# Designing a minibinder for a DUF1850 domain-containing protein from Bacillota

Target sequence: MKGKTRILACLALPFAIGLLFWWHWAGRTVLRIRDYQTGKIYVEYPAGPGDRLFFGWIHSLEHIHWHEYFHVAPDNSLVLDTISFPAFGAGIPENRGKKTWIDEKGNIYMDQIDQVFPRIDWLNSHYATREIRINDQLLTSGRLLPEHTRLTLIIEKRGYFDGRLEETLCSSGLRRFLPGSRQ

Starting binder: MFEKDVEKVVKFFKKLSKGMKKLLLKDPDFLFNFLMRIGQLDKVPSPEEQEKFKKILKEELEKE

Structure prediction before any mutation:
Amino acid sequence: MKGKTRILACLALPFAIGLLFWWHWAGRTVLRIRDYQTGKIYVEYPAGPGDRLFFGWIHSLEHIHWHEYFHVAPDNSLVLDTISFPAFGAGIPENRGKKTWIDEKGNIYMDQIDQVFPRIDWLNSHYATREIRINDQLLTSGRLLPEHTRLTLIIEKRGYFDGRLEETLCSSGLRRFLPGSRQ
Amino acid sequence: MFEKDVEKVVKFFKKLSKGMKKLLLKDPDFLFNFLMRIGQLDKVPSPEEQEKFKKILKEELEKE
Repeated sequence: MKGKTRILACLALPFAIGLLFWWHWAGRTVLRIRDYQTGKIYVEYPAGPGDRLFFGWIHSLEHIHWHEYFHVAPDNSLVLDTISFPAFGAGIPENRGKKTWIDEKGNIYMDQIDQVFPRIDWLNSHYATREIRINDQLLTSGRLLPEHTRLTLIIEKRGYFDGRLEETLCSSGLRRFLPGSRQ
Repeated sequence: MFEKDVEKVVKFFKKLSKGMKKLLLKDPDFLFNFLMRIGQLDKVPSPEEQEKFKKILKEELEKE
């Protein structure tokens, strides 16, 4: 009888450590690109406060670039820091930056915009959505995402029973043990 | 809620230069992405809403 109690205690500690590790990992902050309508996740990448995002697109007919620079705030919101575009031929509706300058190639930079976005929504285009970068590394591009689809980029914590866990349990036939899993 | 979004967008669109209005209407995806990024549109519009916006904004350009 005492041996069974010690065997159970020896198994309980590794199990408890595994549960704590799993709860820690499951709650990690990630960048996700989701389908706006269905919530389907197309991209998931580790991200959090202090990370920098770059969103580069073009006008599909005039090929005018539009570059946007964000950072992740402590509350996981996205703060628009800078917008860049070529010298103003068609006009810009208002100066949104507190510091505006022009580079040697004639590109206009509006710095210190400081506008907070809970998420970045866009209409995706294989042609016009040129690149999305995190910390200067290519994350994805429009051609890797559905054409003319409403998409959202958000920084959020991974849920405790995220789709990753559900996919694993579904493969092993343990799906009915998930909270809220009933069919 | 859609009507409120339309009023806000139309007020903003009227302030744009004619060249900017034409630029935006040439590429509707760019138009809506631009409007969302500058804070004039809070949500990505549905396909039906996009068509209504395009019609209304084209009519506003033609009045000029």

All structures and binding effects described here are computational predictions, not experimental measurements.

## Design 1

Binder Phe34 changes to Gln and Arg37 to Thr, both in helix 3. Phe34 rests on target Trp66 and Pro93. Arg37 lies against target Glu68, Phe70 and Phe117, forming a salt bridge with Glu68 and a hydrogen bond to the Asp121 backbone.

The pair is predicted to be severely damaging, and no reliable binding pose emerges. Gln probably replaces aromatic packing poorly, while Thr lacks arginine's reach and charge. The starting binder remains the incumbent, the best design so far.

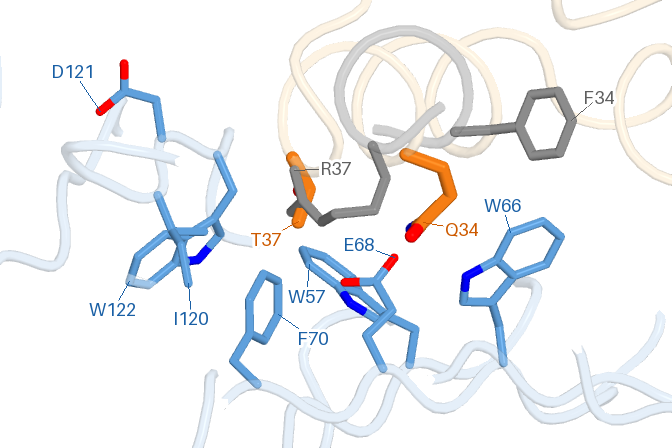
Arg37 to Thr and Phe34 to Gln near target Trp66, Glu68 and Asp121, with old side chains gray, new ones orange and target residues blue. Throughout, dashed lines are the polar contacts of just the one model drawn; the discussion ignores those that don't recur across predictions.

## Design 2

Met20 to Asp alters a helix 2 residue that touches target Ala90 and shares a backbone hydrogen bond with it. Asp27 to Asn alters a loop residue that leans on target His59 and hydrogen-bonds to Ser60, including its backbone.

Heavy damage is predicted, with no dependable pose. Placing a charge against alanine may be costly, as may weakening the hydrogen-bond acceptor at position 27.

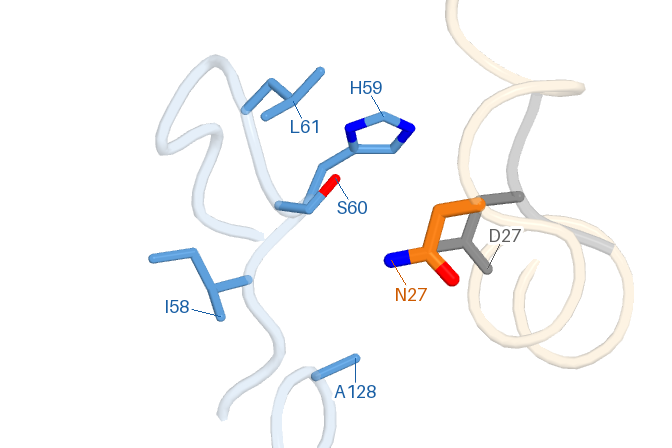
Asp27 to Asn beside target His59 and Ser60.

## Design 3

Two loop residues change: Ser17 to Asp and Lys43 to Ser. Ser17 hydrogen-bonds to the backbone of target Ala90, whereas Lys43 only grazes target Tyr36.

These mutations are predicted to be tolerated, but bring no gain and are not kept. Asp17 bonds to the target's Gly91 backbone instead, and Ser43 brushes Tyr36 and Asp121. One hydrogen bond apparently substitutes for another.

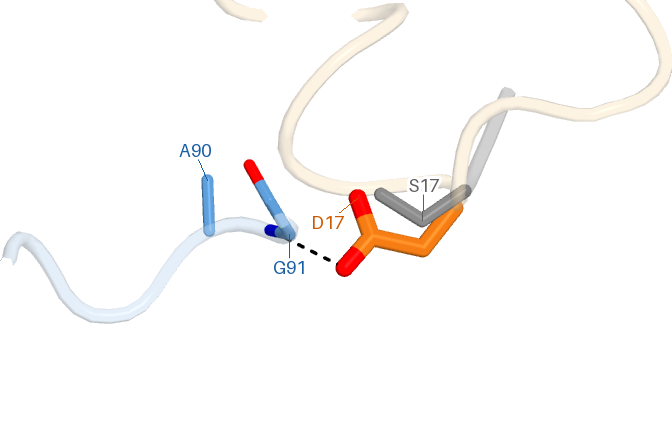
Ser17 to Asp beside target Ala90 and Gly91.

## Design 4

This design combines Asp27 to Phe, Asn33 to Leu and Val44 to Ser. Asp27 bonds to target Ser60. Asn33, in helix 3, contacts target Trp57 and Trp122 and hydrogen-bonds to the Leu123 backbone. Loop residue Val44 nestles among target Tyr36, Asp121, Leu123 and Arg150.

The combination is predicted to be very damaging, leaving the pose uncertain. Neither Phe nor Leu has a hydrogen-bonding side chain, and Ser offers less nonpolar surface than Val; any of these could matter.

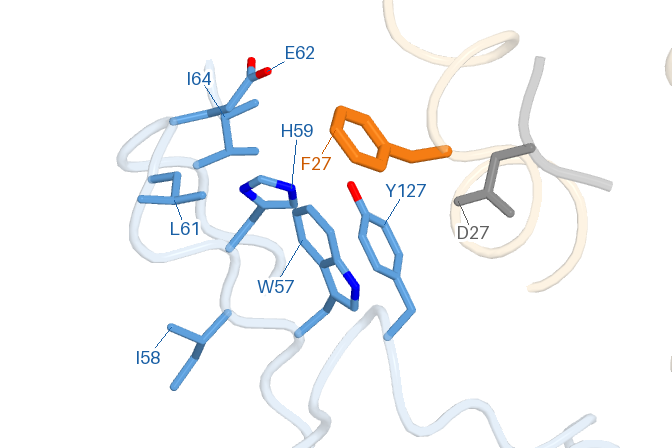
Asp27 to Phe near target His59, Leu61 and Glu62.

## Design 5

Leu16, a loop residue skimming target Pro93, changes to Ala. Lys26 to Pro replaces a helix 2 residue that forms a salt bridge with target Glu62.

The prediction is again one of severe damage, without a credible pose. Proline removes the charge and may distort the helix, although the smaller Ala16 could also contribute.

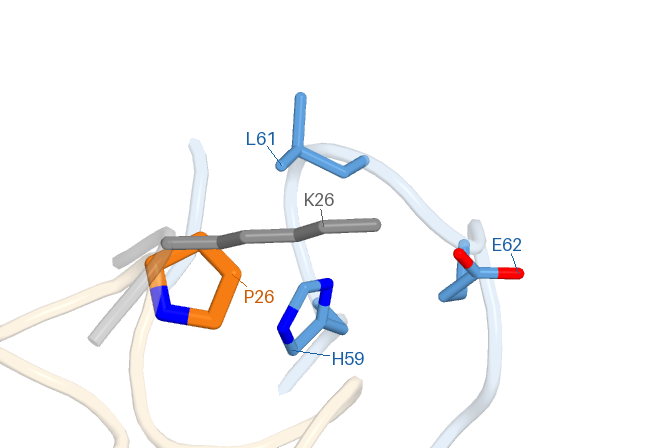
Lys26 to Pro near target His59, Leu61 and Glu62.

## Design 6

Phe32 to Met changes a helix 3 residue resting on target Leu123. Asp42 to Tyr changes a loop residue in faint contact with target Asp121.

Together they are predicted to be advantageous, and this design becomes the incumbent. Met32 still meets Leu123, while Tyr42 finds no consistent partner. Binder Met36 gains contact with target Trp122 and binder Ile38 with Pro93, though Val44 leaves Leu123. Flexible methionine may let the helix settle differently, but the contacts do not clearly explain the gain or assign it to either mutation.

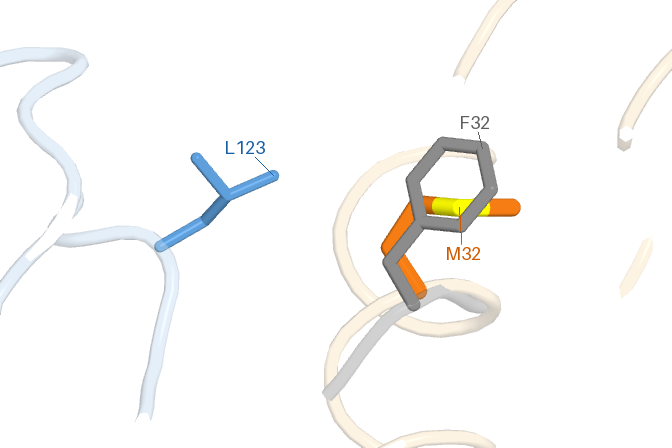
Phe32 to Met beside target Leu123.

## Design 7

Helix 3 receives Asp29 to His, Asn33 to Phe and Met36 to Leu. In the incumbent, Asp29 lightly touches target Leu123 and His148, Asn33 bonds to the Leu123 backbone, and Met36 lies on target Asp121 and Trp122.

The set is predicted to be strongly damaging, and the binder shifts. His29 reaches target Trp57, Leu123 and Ser125 and bonds to the Leu123 backbone, but Phe33 retains only Trp57, and Leu36 only Asp121. Binder Ser17 also loses its bond to Ala90. The histidine's new contacts apparently cannot offset these losses.

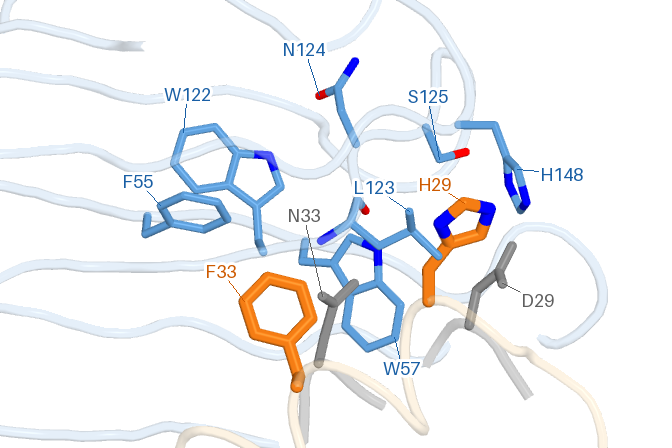
Asn33 to Phe and Asp29 to His near target Trp57, Leu123 and Ser125.

## Design 8

The mutations are Asp27 to Tyr, Phe30 to Leu and Val44 to Met. Asp27 bonds to target Ser60, and Val44 contacts target Tyr36, Asp121 and Arg150. Phe30, in helix 3, covers target strand residues Trp57, Ile58, His59 and Trp66.

Predicted damage is severe, and no convincing pose is found. Tyr probably cannot reproduce aspartate's compact hydrogen bonding, and Leu may underfill the aromatic site.

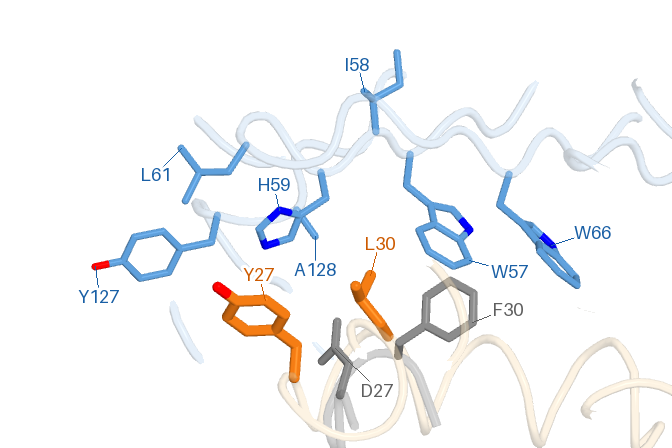
Asp27 to Tyr and Phe30 to Leu near target Trp57, His59 and Trp66.

## Design 9

Arg37 to Met replaces the salt-bridge partner of target Glu68. Gln40 to Asp and Pro45 to Asn change loop residues that merely brush target Arg96 and Arg150, respectively.

This design is predicted to be highly damaging and has no reliable pose. Met is long but uncharged, so losing arginine's polar interactions is a plausible cause, though the loop mutations may share responsibility.

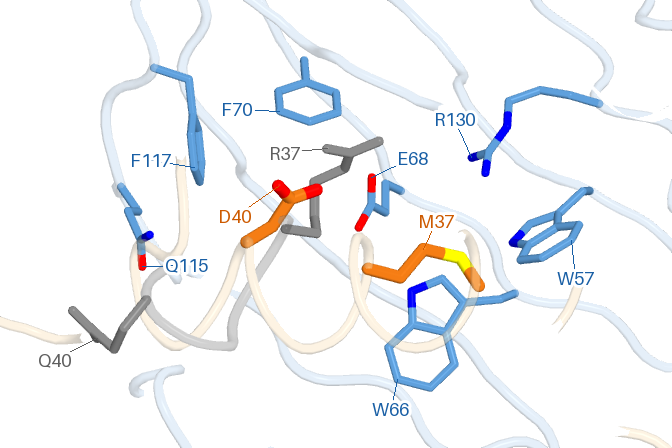
Arg37 to Met and Gln40 to Asp near target Glu68, Phe70 and Phe117.

## Design 10

Leu23 changes to Ile and Phe30 to Tyr. Leu23, in helix 2, contacts target His59, Glu62, Ile64 and Phe88, and its backbone hydrogen-bonds to His59. Phe30 occupies the patch around target Trp57 and Trp66.

The pair is predicted to be severely damaging, with a shifted pose. Ile23 loses Glu62 and the bond to His59. Tyr30 bonds to the target's His65 backbone and gains Ile64, but gives up Trp57 and Ile58. Binder Met20 and Phe34 both leave target Pro93. In this pose, the added hydrogen bond seems to come at the expense of established contacts.

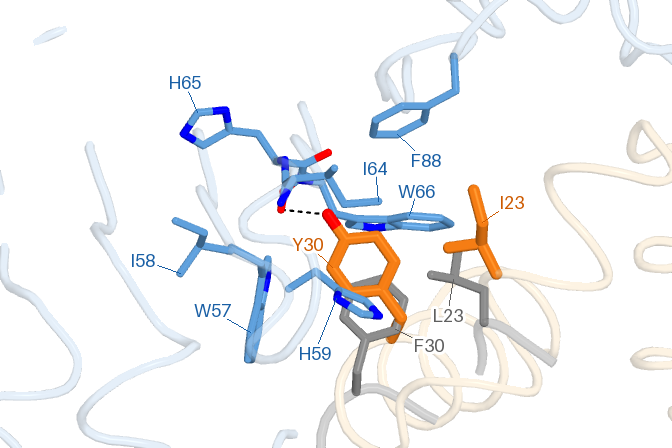
Leu23 to Ile and Phe30 to Tyr near target His59, Ile64, His65 and Trp66.

## Design 11

Leu23 to Ile and Phe30 to Tyr, at the same sites around target His59, are now joined by Tyr42 to Asp. Tyr42 has no stable target contact in the incumbent.

This combination is predicted to be advantageous and becomes the incumbent. The binder shifts, with Ile23 keeping the backbone bond to target His59 and the contact with Glu62. Tyr30 retains all of phenylalanine's partners, adds target Ile64 and Ala128, and bonds to the Ile64 backbone. Binder Lys11 gains a salt bridge with target Glu94, Phe12 meets Pro93 and Leu16 meets Phe88, while Ser17 releases Ala90.

Only position 42 distinguishes this design from Design 10, so Asp42 makes the difference in this background. Its slight contacts with target Phe117 and Asp121 do not explain why.

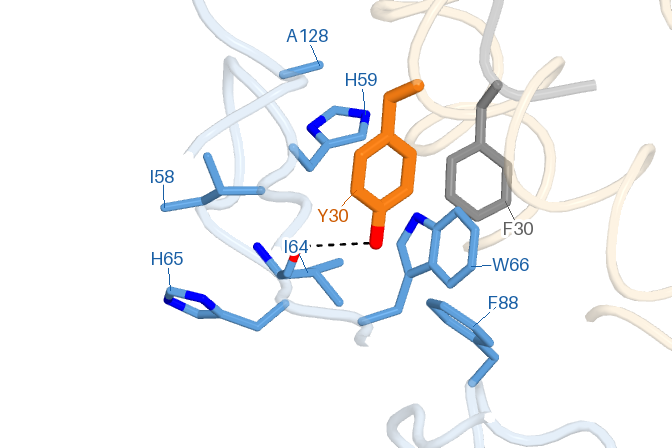
Phe30 to Tyr near target His59, Ile64, Trp66 and Ala128.

## Design 12

Leu16 to Glu changes a residue now resting on target Phe88 and Ala90. Asn33 to Leu changes one that contacts target Trp57 and bonds to the Leu123 backbone.

The mutations are predicted to be very damaging, and the pose is unresolved. Glu likely suits the nonpolar patch poorly, while Leu again removes asparagine's hydrogen-bonding amide.

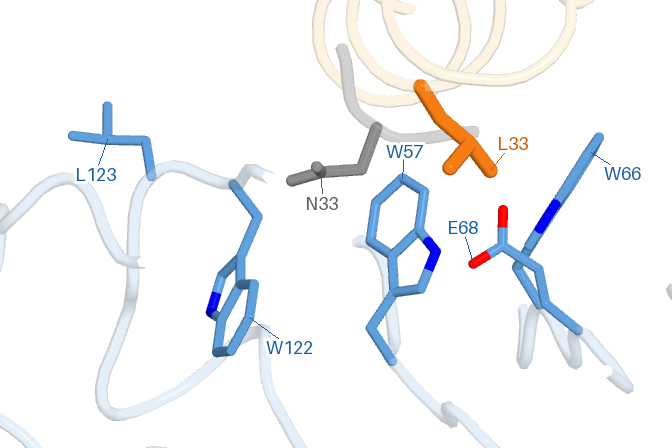
Asn33 to Leu near target Trp57, Trp122 and Leu123.

## Design 13

Asn33, Arg37 and Pro47 each change to Trp. Asn33 bonds to the target's Leu123 backbone. Arg37 pairs with target Glu68 and now lies against Trp66, Leu80 and Ile83. Pro47, in helix 4, grazes target Arg150.

Severe damage is predicted, with no trustworthy pose. The bulky rings may crowd the interface while displacing its polar interactions.

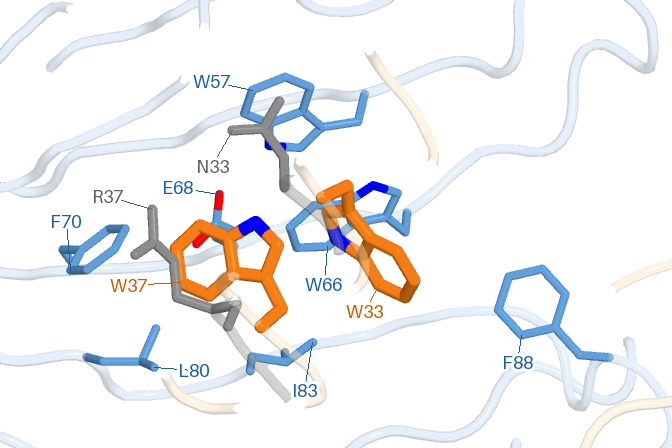
Arg37 to Trp and Asn33 to Trp, overlaid on the incumbent's pose near target Trp57, Trp66 and Glu68.

## Design 14

Ile23 to Leu and Tyr30 to Phe restore starting residues, alongside Asp27 to Asn. Ile23 bonds to target His59, Tyr30 to the Ile64 backbone and Asp27 to Ser60.

The set is predicted to be strongly damaging. Leu23 keeps its bond, but Phe30 loses Ile64, and Asn27 touches His59 without bonding to Ser60. The salt bridge from binder Lys11 to target Glu94 also disappears. Since Leu23 and Phe30 both served in earlier incumbents, Asn27 is a likely contributor.

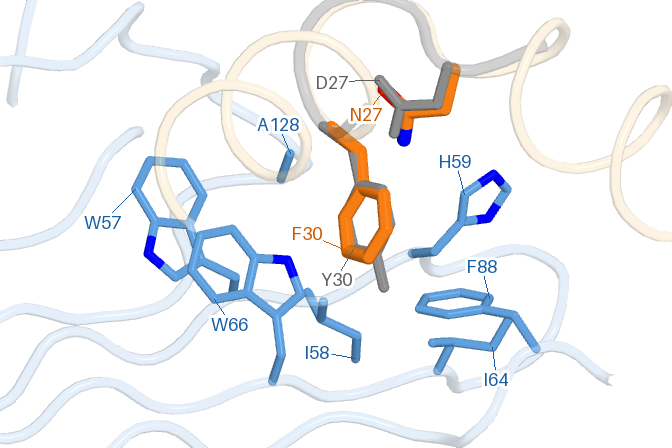
Tyr30 to Phe and Asp27 to Asn near target His59, Ile64 and Trp66.

## Design 15

Ile23 changes to Asn and Asp27 to Ser. Ile23 lies against target Glu62 and bonds to His59, while Asp27 bonds to Ser60.

The pair is predicted to be severely damaging and yields no dependable pose. Asn sacrifices nonpolar packing, and the short, neutral Ser probably cannot hold Ser60 as aspartate does.

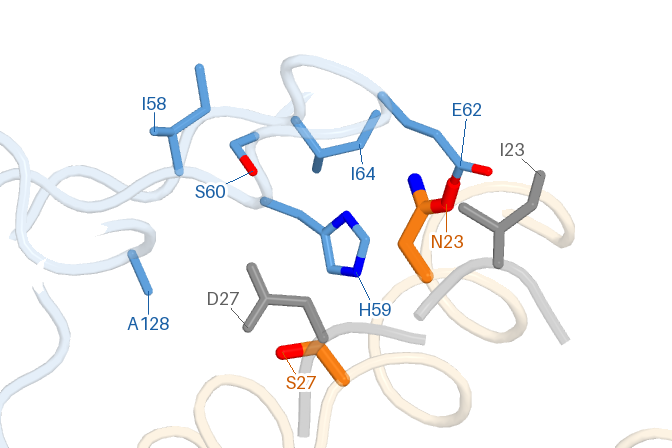
Ile23 to Asn and Asp27 to Ser near target His59, Ser60 and Glu62.

## What the target asks of a binder

Design 11 is the best overall, with a confidently modelled interface and a large predicted improvement over the start. It carries Leu23 to Ile, Phe30 to Tyr and Phe32 to Met.

Final binder: MFEKDVEKVVKFFKKLSKGMKKILLKDPDYLMNFLMRIGQLDKVPSPEEQEKFKKILKEELEKE

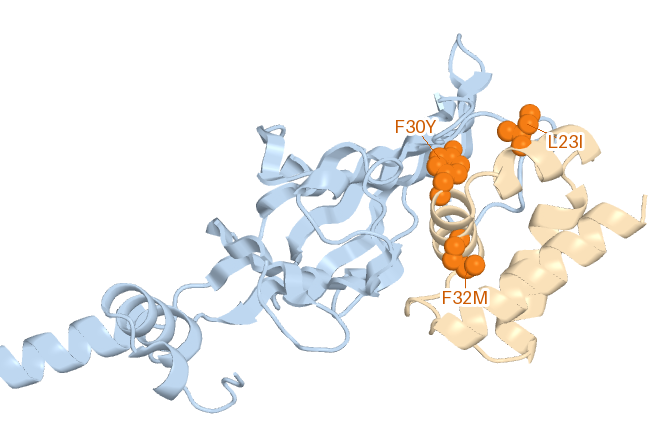
The final complex, with the target pale blue, the binder pale orange and side chains that differ from the start as orange spheres.

The predictions favor an aromatic residue at binder position 30, over target Trp57, His59 and Trp66. Tyr adds a backbone hydrogen bond there, but succeeds alongside Ile23 only with Asp42 in place of Tyr42. They also favor nonpolar side chains at binder positions 16, 20 and 34 around target Phe88, at 23 beside Glu62, and at 44 near Trp122 and Leu123.

Specific polar partners complete the modelled interface: binder Asp27 for target Ser60, Asn33 for the Leu123 backbone, and Arg37 for Glu68 and the Asp121 backbone. Every design replacing one of these fares much worse, although each carries other mutations too. On this evidence, the predictions favor keeping all three, and avoiding bulky or nonpolar substitutes for them, charges on the Phe88 patch and proline in helix 2.